# Fitting a minibinder around a lone tryptophan

A tryptophan, the only one in the target sequence, sits on a beta strand in the site we are exploring. The target is a putative beta-ketothiolase beta subunit from Nitrososphaerota, or possibly one domain of it.

Here is the target: MGRCMMMSISREEFVAKLKEGKVLLYRCRRCNNLQLATIVFCRKCNSDEFEVVEEKGEGKVVTFTILYVPPEGYEKYAPYGWAVVRLDSGVNISGFIDVKSAKDLPLNSRVKIVDYDGRGIVLKAEDNTSNSNSSSNSK

And here is our starting minibinder, 64 residues long: SDDFADDENYRAMYEALFGDGEGADLFDQLGVSDEERERFKKATASNPKAFAEMPAWLQENQLR

Predicted structure:
């Protein structure tokens, strides 16, 4: 389906995918730059020819801070983390993560997108190995 | 209050955003010009309130 323009990803569709833990990206056909699908001209070469790519919202924390004094209206979330994450695709995003102190989220920790709320993109640290306590039938 | 008691974390974020690194890539992705970055850098260096608003500004600009 040759559609390299017009039908921009809506903010609504982008947010819906974030809530599923996914990120919609545009891959520039001219220079292969990847960017968020909310930006309709290539930030590197200004082309408008893209492929839509859907990626898991997973990556590594590249910087992190704790917000102890939040903006007005967000007091119930404090303290919470703000992080810059490099997604596995190489695209950087910023988001928020519910950790109580910096030691709970070492640099280069793996995180994933789990929601979008009033603050924005919500992140959670990935577990190491087991996803749950349940085996096939142990109780 | 405007307490920078945890300046270590604050400085790390400031350097990531305004230094040579991953923050520069984030600003590039959002289409923030070098002039705009310098203005943000100057405004936030002397105004902790303006800096505390950067996370919300970035969320808005990621979604347009």
């Amino acid at each position: 389906m040759g559609r390299c323009m017009m039908m921009s990803i809506s903010r609504e569709e982008f947010v819906a995918k974030l809530k599923e833990g996914k990120v919609l990206l545009y891959r520039c056909r001219r220079c292969n730059n990847l960017q968020l699908a909310t930006i309709v001209f290539c930030r590197k070469c200004n082309s408008d020819e893209f492929e839509v790519v859907e990626e898991k919202g997973e990556g590594k924390v590249v910087t992190f801070t704790i917000l102890y004094v939040p903006p007005e209206g967000y007091e119930k979330y404090a303290p919470y983390g703000w992080a810059v994450v490099r997604l596995d695709s190489g695209v950087n995003i910023s988001g928020f993560i519910d950790v109580k102190s910096a030691k709970d989220l070492p640099l280069n920790s793996r995180v994933k997108i789990v929601d979008y709320d009033g603050r924005g993109i919500v992140l959670k640290a990935e577990d190491n190995t087991s996803n749950s306590n349940s085996s096939s039938n142990s109780k | 209050s405007d307490d920078f008691a945890d300046d270590e974390n604050y400085r790390a974020m400031y350097e990531a955003l305004f230094g040579d690194g991953e923050g520069a890539d984030l600003f590039d992705q959002l289409g923030v010009s070098d002039e705009e970055r310098e203005r943000f850098k100057k405004a936030t260096a002397s105004n902790p309130k303006a800096f505390a608003e950067m996370p919300a500004w970035l969320q808005e600009n990621q979604l347009r």

The binder's Met13, Leu17, Pro55 and Leu58 gather around that tryptophan, the target's Trp82. Each trial makes one or more swaps in the best binder so far, which we call the parent. Every structure and outcome here is computed, and none is measured.

## Trial 1: p.Tyr10Leu and p.Gln62Met

We begin with Tyr10, which grazes target Thr65, and Gln62, which rests against target Leu36 and Ile93 and hydrogen-bonds with Thr38 and Ser94. The binder bearing both swaps is predicted to underperform the parent, so we drop them.

No reliable pose emerges. Methionine cannot reproduce glutamine's side-chain hydrogen bonds, a plausible cost, but either swap could be responsible.

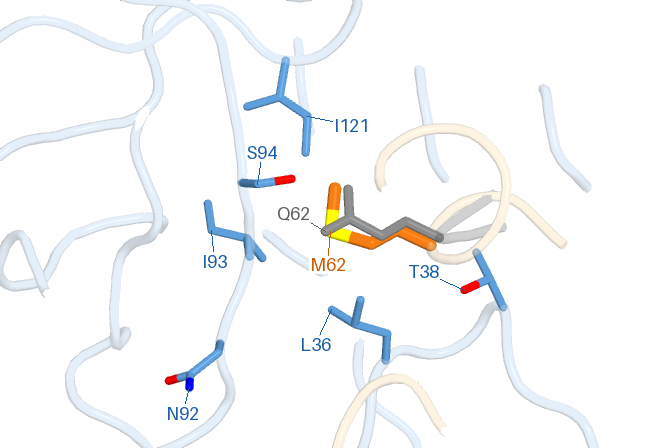
The p.Gln62Met swap near target Leu36, Thr38, Ile93 and Ser94, with the old side chain gray, the new one orange and the target blue. Throughout, dashed lines are the polar contacts of just the one model drawn; some don't hold up in repeat predictions, and the text doesn't count them.

## Trial 2: p.Ala16Thr, p.Glu22Tyr and p.Leu58Gln

Ala16 touches target Thr63, and Leu58 touches target Trp82. Glu22 meets target Val62 and Asn92 and forms a salt bridge with Arg86. With these swaps, the binder is expected to rank below the parent, which stays.

Its placement is uncertain. Removing both a charge pair and a hydrophobic neighbour of the tryptophan may explain the drop.

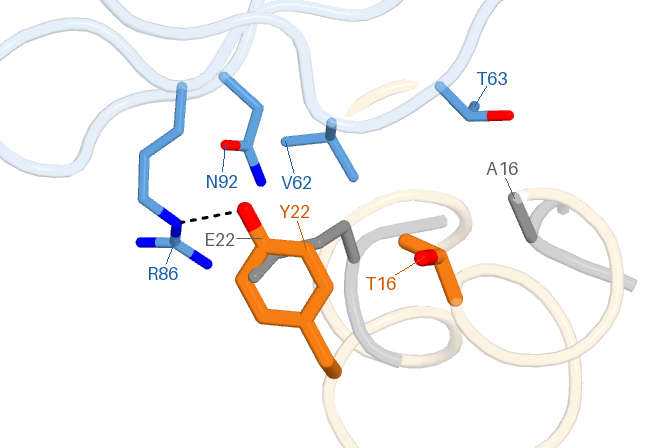
The p.Glu22Tyr and p.Ala16Thr swaps beside target Val62, Thr63, Arg86 and Asn92.

## Trial 3: p.Leu63Ala

Near the binder's end, Leu63 leans on target Arg11, Phe14 and Tyr116. The alanine version is a comparable predicted hit, and we keep leucine.

Alanine still reaches both rings and makes a backbone hydrogen bond with Arg11, so a large side chain appears optional here.

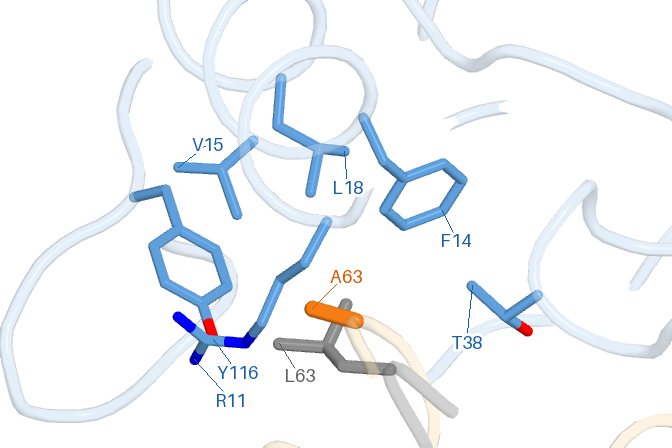
The p.Leu63Ala swap among target Arg11, Phe14 and Tyr116.

## Trial 4: p.Asn9Leu

Asn9 lies against target Thr65, sharing a backbone hydrogen bond. The computed verdict on leucine is inconsequential, so asparagine stays.

Leu9 finds target Phe64 and Ala102 instead, while binder Gln59 loses its bonds to target Ser94. Perhaps gains and losses cancel.

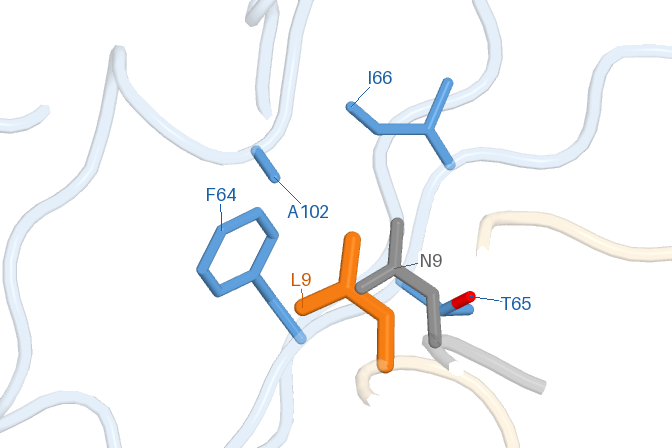
The p.Asn9Leu swap with target Phe64, Thr65 and Ala102.

## Trial 5: p.Pro55Leu and p.Gln59Glu

Now consider the binder's fifth helix. Pro55 touches target Trp82 and Phe96, while Gln59 hydrogen-bonds with target Ser94 and Ile121. For this pair, predicted binding is higher, and we have a new parent.

Leu55 spans target Leu67 and Trp82. Glu59 hydrogen-bonds to the target's Trp82 and Ser94 side chains and its Gly95 and Ile121 backbone. A carboxylate accepts bonds through both oxygens, which may suit this cluster of donors, although we cannot divide the credit between the swaps.

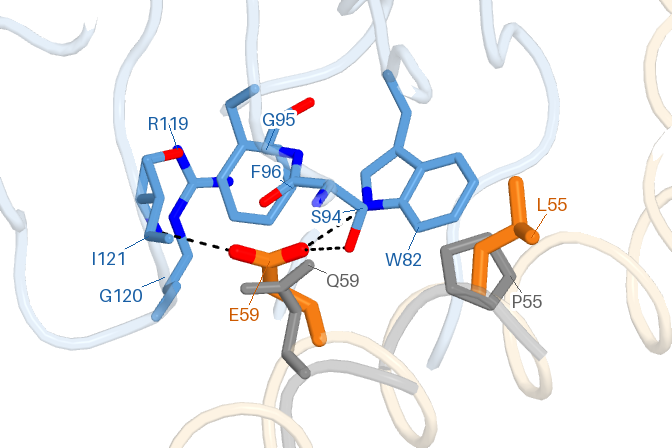
The p.Gln59Glu and p.Pro55Leu swaps near target Trp82, Ser94, Gly95 and Ile121.

## Trial 6: p.Gly23Ala

Gly23, in the binder's third helix, only brushes target Val62. The alanine variant gives a predicted affinity gain, and we carry it forward.

Its methyl group settles against target Val84. It probably fills a small gap, and alanine's greater preference for helices may help too.

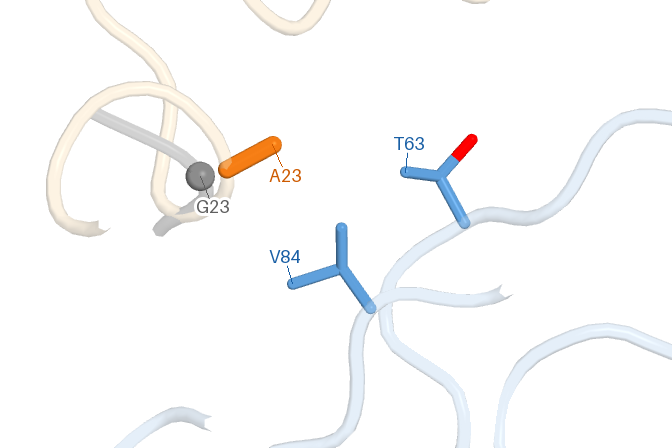
The p.Gly23Ala swap beside target Thr63 and Val84.

## Trial 7: p.Tyr10Glu

We return to Tyr10 and its faint contact with target Thr65. The binder bearing glutamate outperforms the parent in the prediction and replaces it.

Glu10 makes a backbone hydrogen bond with Thr65, and binder Asn9 gains contact with that threonine. No salt bridge appears, so the benefit may come from how the helix is seated.

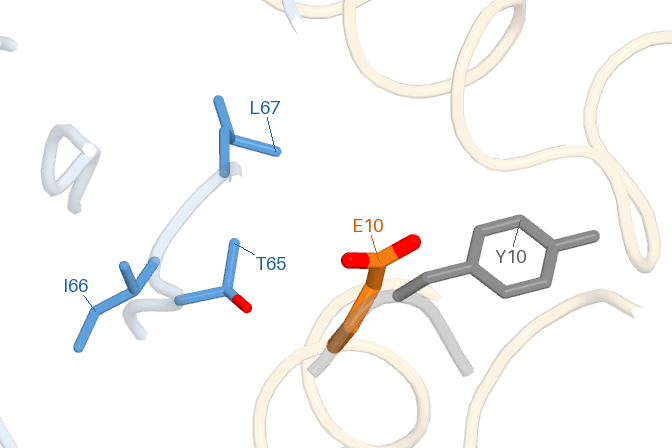
The p.Tyr10Glu swap alongside target Thr65, Ile66 and Leu67.

## Trial 8: p.Met13Leu, p.Asp28Gln and p.Leu55Tyr

Met13 nestles among target Thr63, Phe64, Thr65 and Trp82. Asp28 has a backbone hydrogen bond with target Arg43, and Leu55 covers target Leu67 and Trp82. With these swaps, the binder is predicted to rank far below the parent, and we discard them.

There is no trustworthy pose to inspect. A branched leucine or a bulky tyrosine might fit poorly around the tryptophan, but no swap is isolated.

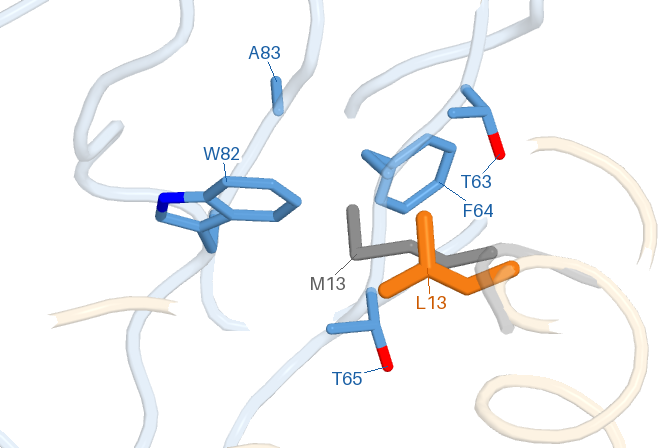
The p.Met13Leu swap among target Thr63, Phe64, Thr65 and Trp82.

## Trial 9: p.Glu53Ala

Glu53 rests on target Pro71. The binder with alanine is modelled as a hit comparable to the parent, which we retain.

Alanine hardly reaches the proline, suggesting that this contact contributes little.

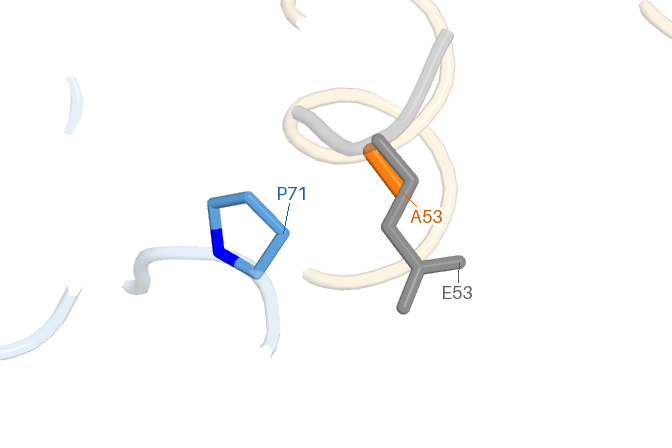
The p.Glu53Ala swap next to target Pro71.

## Trial 10: p.Glu22Asp, p.Asp28Glu and p.Glu59Leu

Glu22 contacts target Val62 and Asn92, Asp28 bonds with target Arg43, and Glu59 holds its network around target Trp82 and Ser94. The computed verdict on this combination is detrimental, so the parent stands.

Notice that salt bridges appear, from Asp22 to target Arg86 and from Glu28 to target Lys44. Leu59 still fits against the target, but glutamate's hydrogen bonds are gone. That loss plausibly outweighs the new charge pairs.

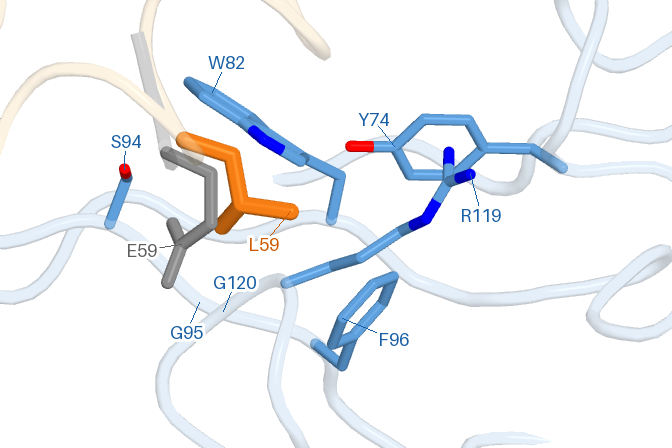
The p.Glu59Leu swap amid target Trp82, Ser94, Gly95 and Phe96.

## Trial 11: p.Tyr14Trp, p.Asp25Glu and p.Asn61Gln

Binder Tyr14 and Asn61 have no consistent target contact, and Asp25 skims target Asn92. For this trio, modelled binding is higher, and all three swaps join the parent.

Glu25 forms a salt bridge with target Arg86, while binder Trp14 and Gln61 still lack steady partners. Glutamate's extra reach is an attractive explanation, though the other swaps could act through the binder's fold.

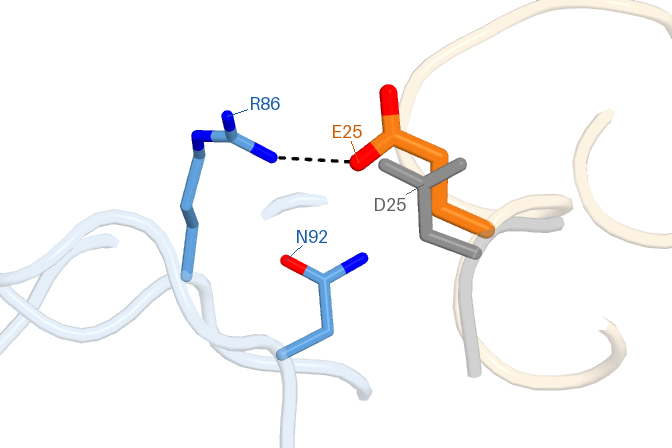
The p.Asp25Glu swap near target Arg86 and Asn92.

## Trial 12: p.Ala12Gln and p.Ala52Glu

Ala12 lightly touches target Thr63, and Ala52 sits against target Pro70. This variant gives a large predicted affinity loss, and we leave it behind.

Gln12 remains marginal, while Glu52 contacts target Leu67 instead of Pro70. Binder Leu55 loses Leu67, and binder Pro48 loses target Val69. A larger, charged residue may be disturbing the fit along this hydrophobic loop.

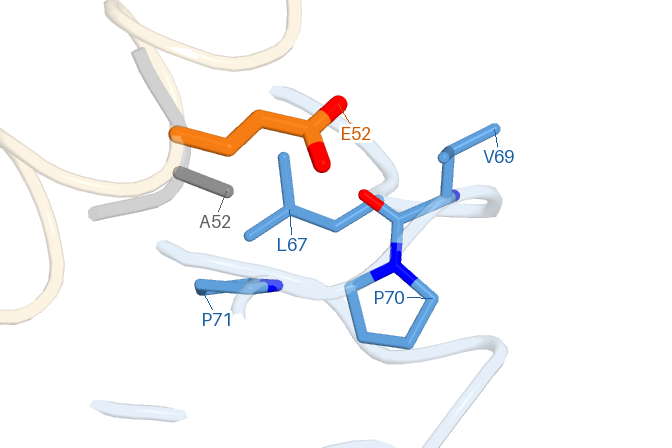
The p.Ala52Glu swap by target Leu67, Val69, Pro70 and Pro71.

## Trial 13: p.Glu53Gln

Back at Glu53, which touches target Pro71, this swap removes the charge. The binder bearing glutamine is predicted to perform like the parent, so glutamate stays.

Glutamine preserves the contact. Together with the alanine result, this suggests that the charge is dispensable.

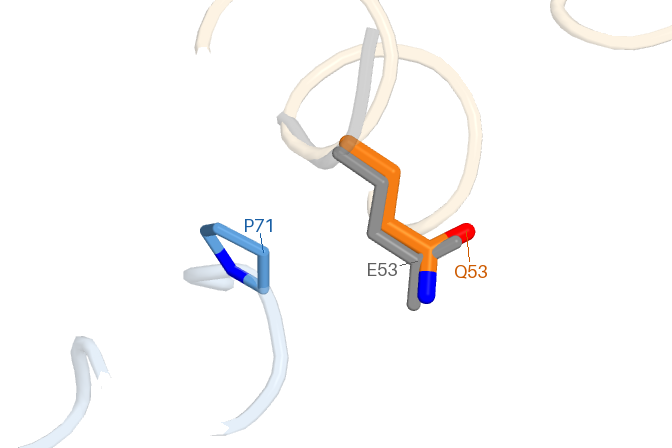
The p.Glu53Gln swap next to target Pro71.

## Trial 14: p.Ala12Ile

Ala12, just within reach of target Thr63, now changes alone. With isoleucine, the binder is expected to rank alongside the parent, which we keep.

Ile12 makes no steady target contact. This tolerance for bulk points toward position 52 as the trouble in trial 12, without proving it.

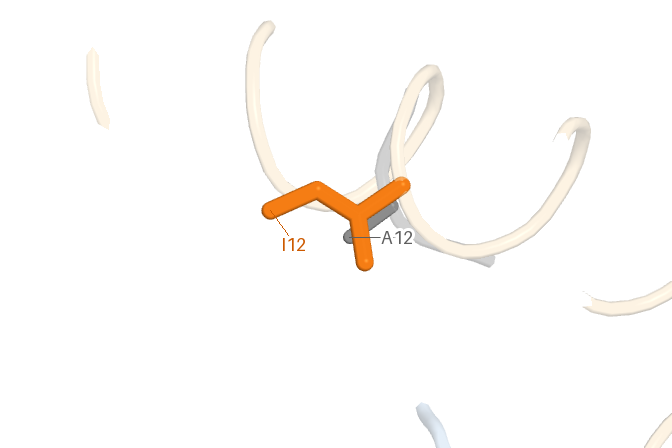
The p.Ala12Ile swap, with no target residue close enough to draw.

## Trial 15: p.Asp28Glu, p.Pro48Glu and p.Arg64Phe

Asp28 bonds with target Arg43, Pro48 touches target Val69, and Arg64 grazes target Arg11 and Thr38. The binder with all three swaps is a comparable predicted hit, leaving the parent unchanged.

Glu28 and Glu48 keep the old contacts, and Phe64 lies against Arg11. These positions seem fairly accommodating, unless opposing effects cancel.

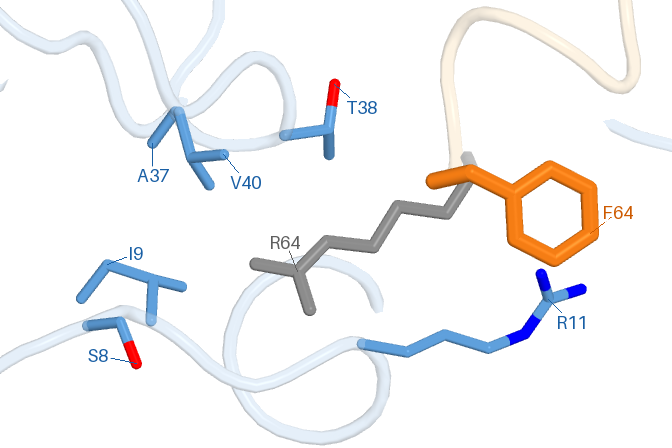
The p.Arg64Phe swap near target Arg11, Thr38 and Val40.

## Trial 16: p.Leu26Met

Leu26 presses against target Asn92 and Ile93. The computed verdict on methionine is inconsequential, and leucine remains.

Met26 keeps both contacts and adds target Ser94. Either hydrophobic side chain seems to cover this strand adequately.

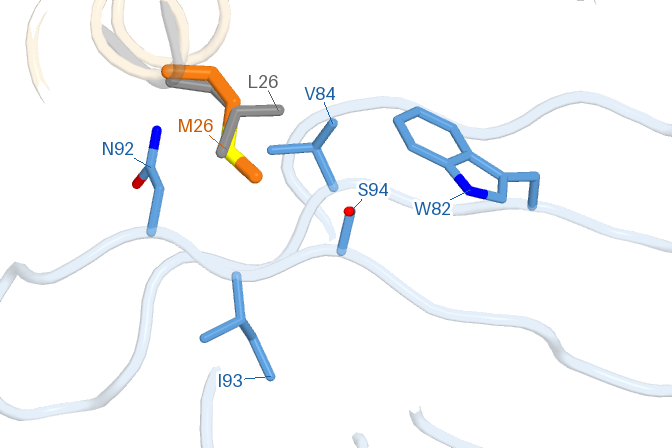
The p.Leu26Met swap beside target Asn92, Ile93 and Ser94.

## Trial 17: p.Lys49Tyr, p.Glu53Ala and p.Leu63Asp

Lys49 skirts the target loop around Pro70, Glu53 touches target Pro71, and Leu63 meets target Arg11, Phe14 and Tyr116. For this combination, predicted binding is far lower, and the parent stays.

The binder cannot be placed with confidence. Since p.Glu53Ala alone is neutral, suspicion falls on the other swaps. Aspartate may be costly beside rings that accept leucine or alanine, but Tyr49 could also contribute.

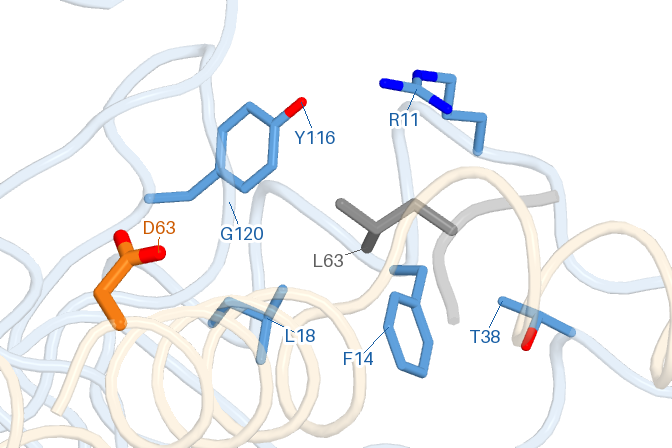
The p.Leu63Asp swap, laid onto the earlier design's pose, near target Arg11, Phe14 and Tyr116.

## What this target wants from a binder

The best design comes from trial 11 and is predicted to bind far better than the start, with a confidently modelled interface. It carries p.Tyr10Glu, p.Tyr14Trp, p.Gly23Ala, p.Asp25Glu, p.Pro55Leu, p.Gln59Glu and p.Asn61Gln.

Here is its sequence: SDDFADDENERAMWEALFGDGEAAELFDQLGVSDEERERFKKATASNPKAFAEMLAWLEEQQLR

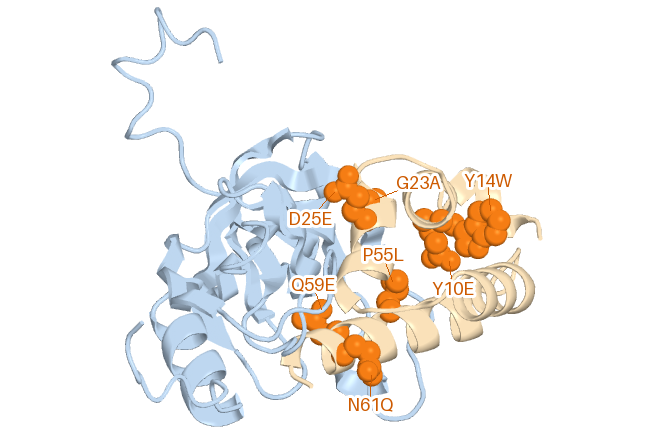
The whole final complex, with the target pale blue, the binder pale orange and side chains that differ from the start as orange spheres.

The predictions favor surrounding target Trp82 with hydrophobic side chains, here the binder's Met13 and Leu55, while binder Glu59 and Gln62 supply hydrogen bonds around target Ser94. They also favor acids at binder positions 22 and 25, facing target Arg86, and leucine or methionine at 26. The cleanest evidence, from single swaps, supports alanine over glycine at 23 and glutamate over tyrosine at 10.

What to avoid is less certain, because every predicted loss involves several swaps. Still, the predictions lean against hydrophobic replacements at binder positions 59 and 62, reshaping 13 and 55 together, and putting acids at 52 or 63, where a small nonpolar side chain appears to be enough.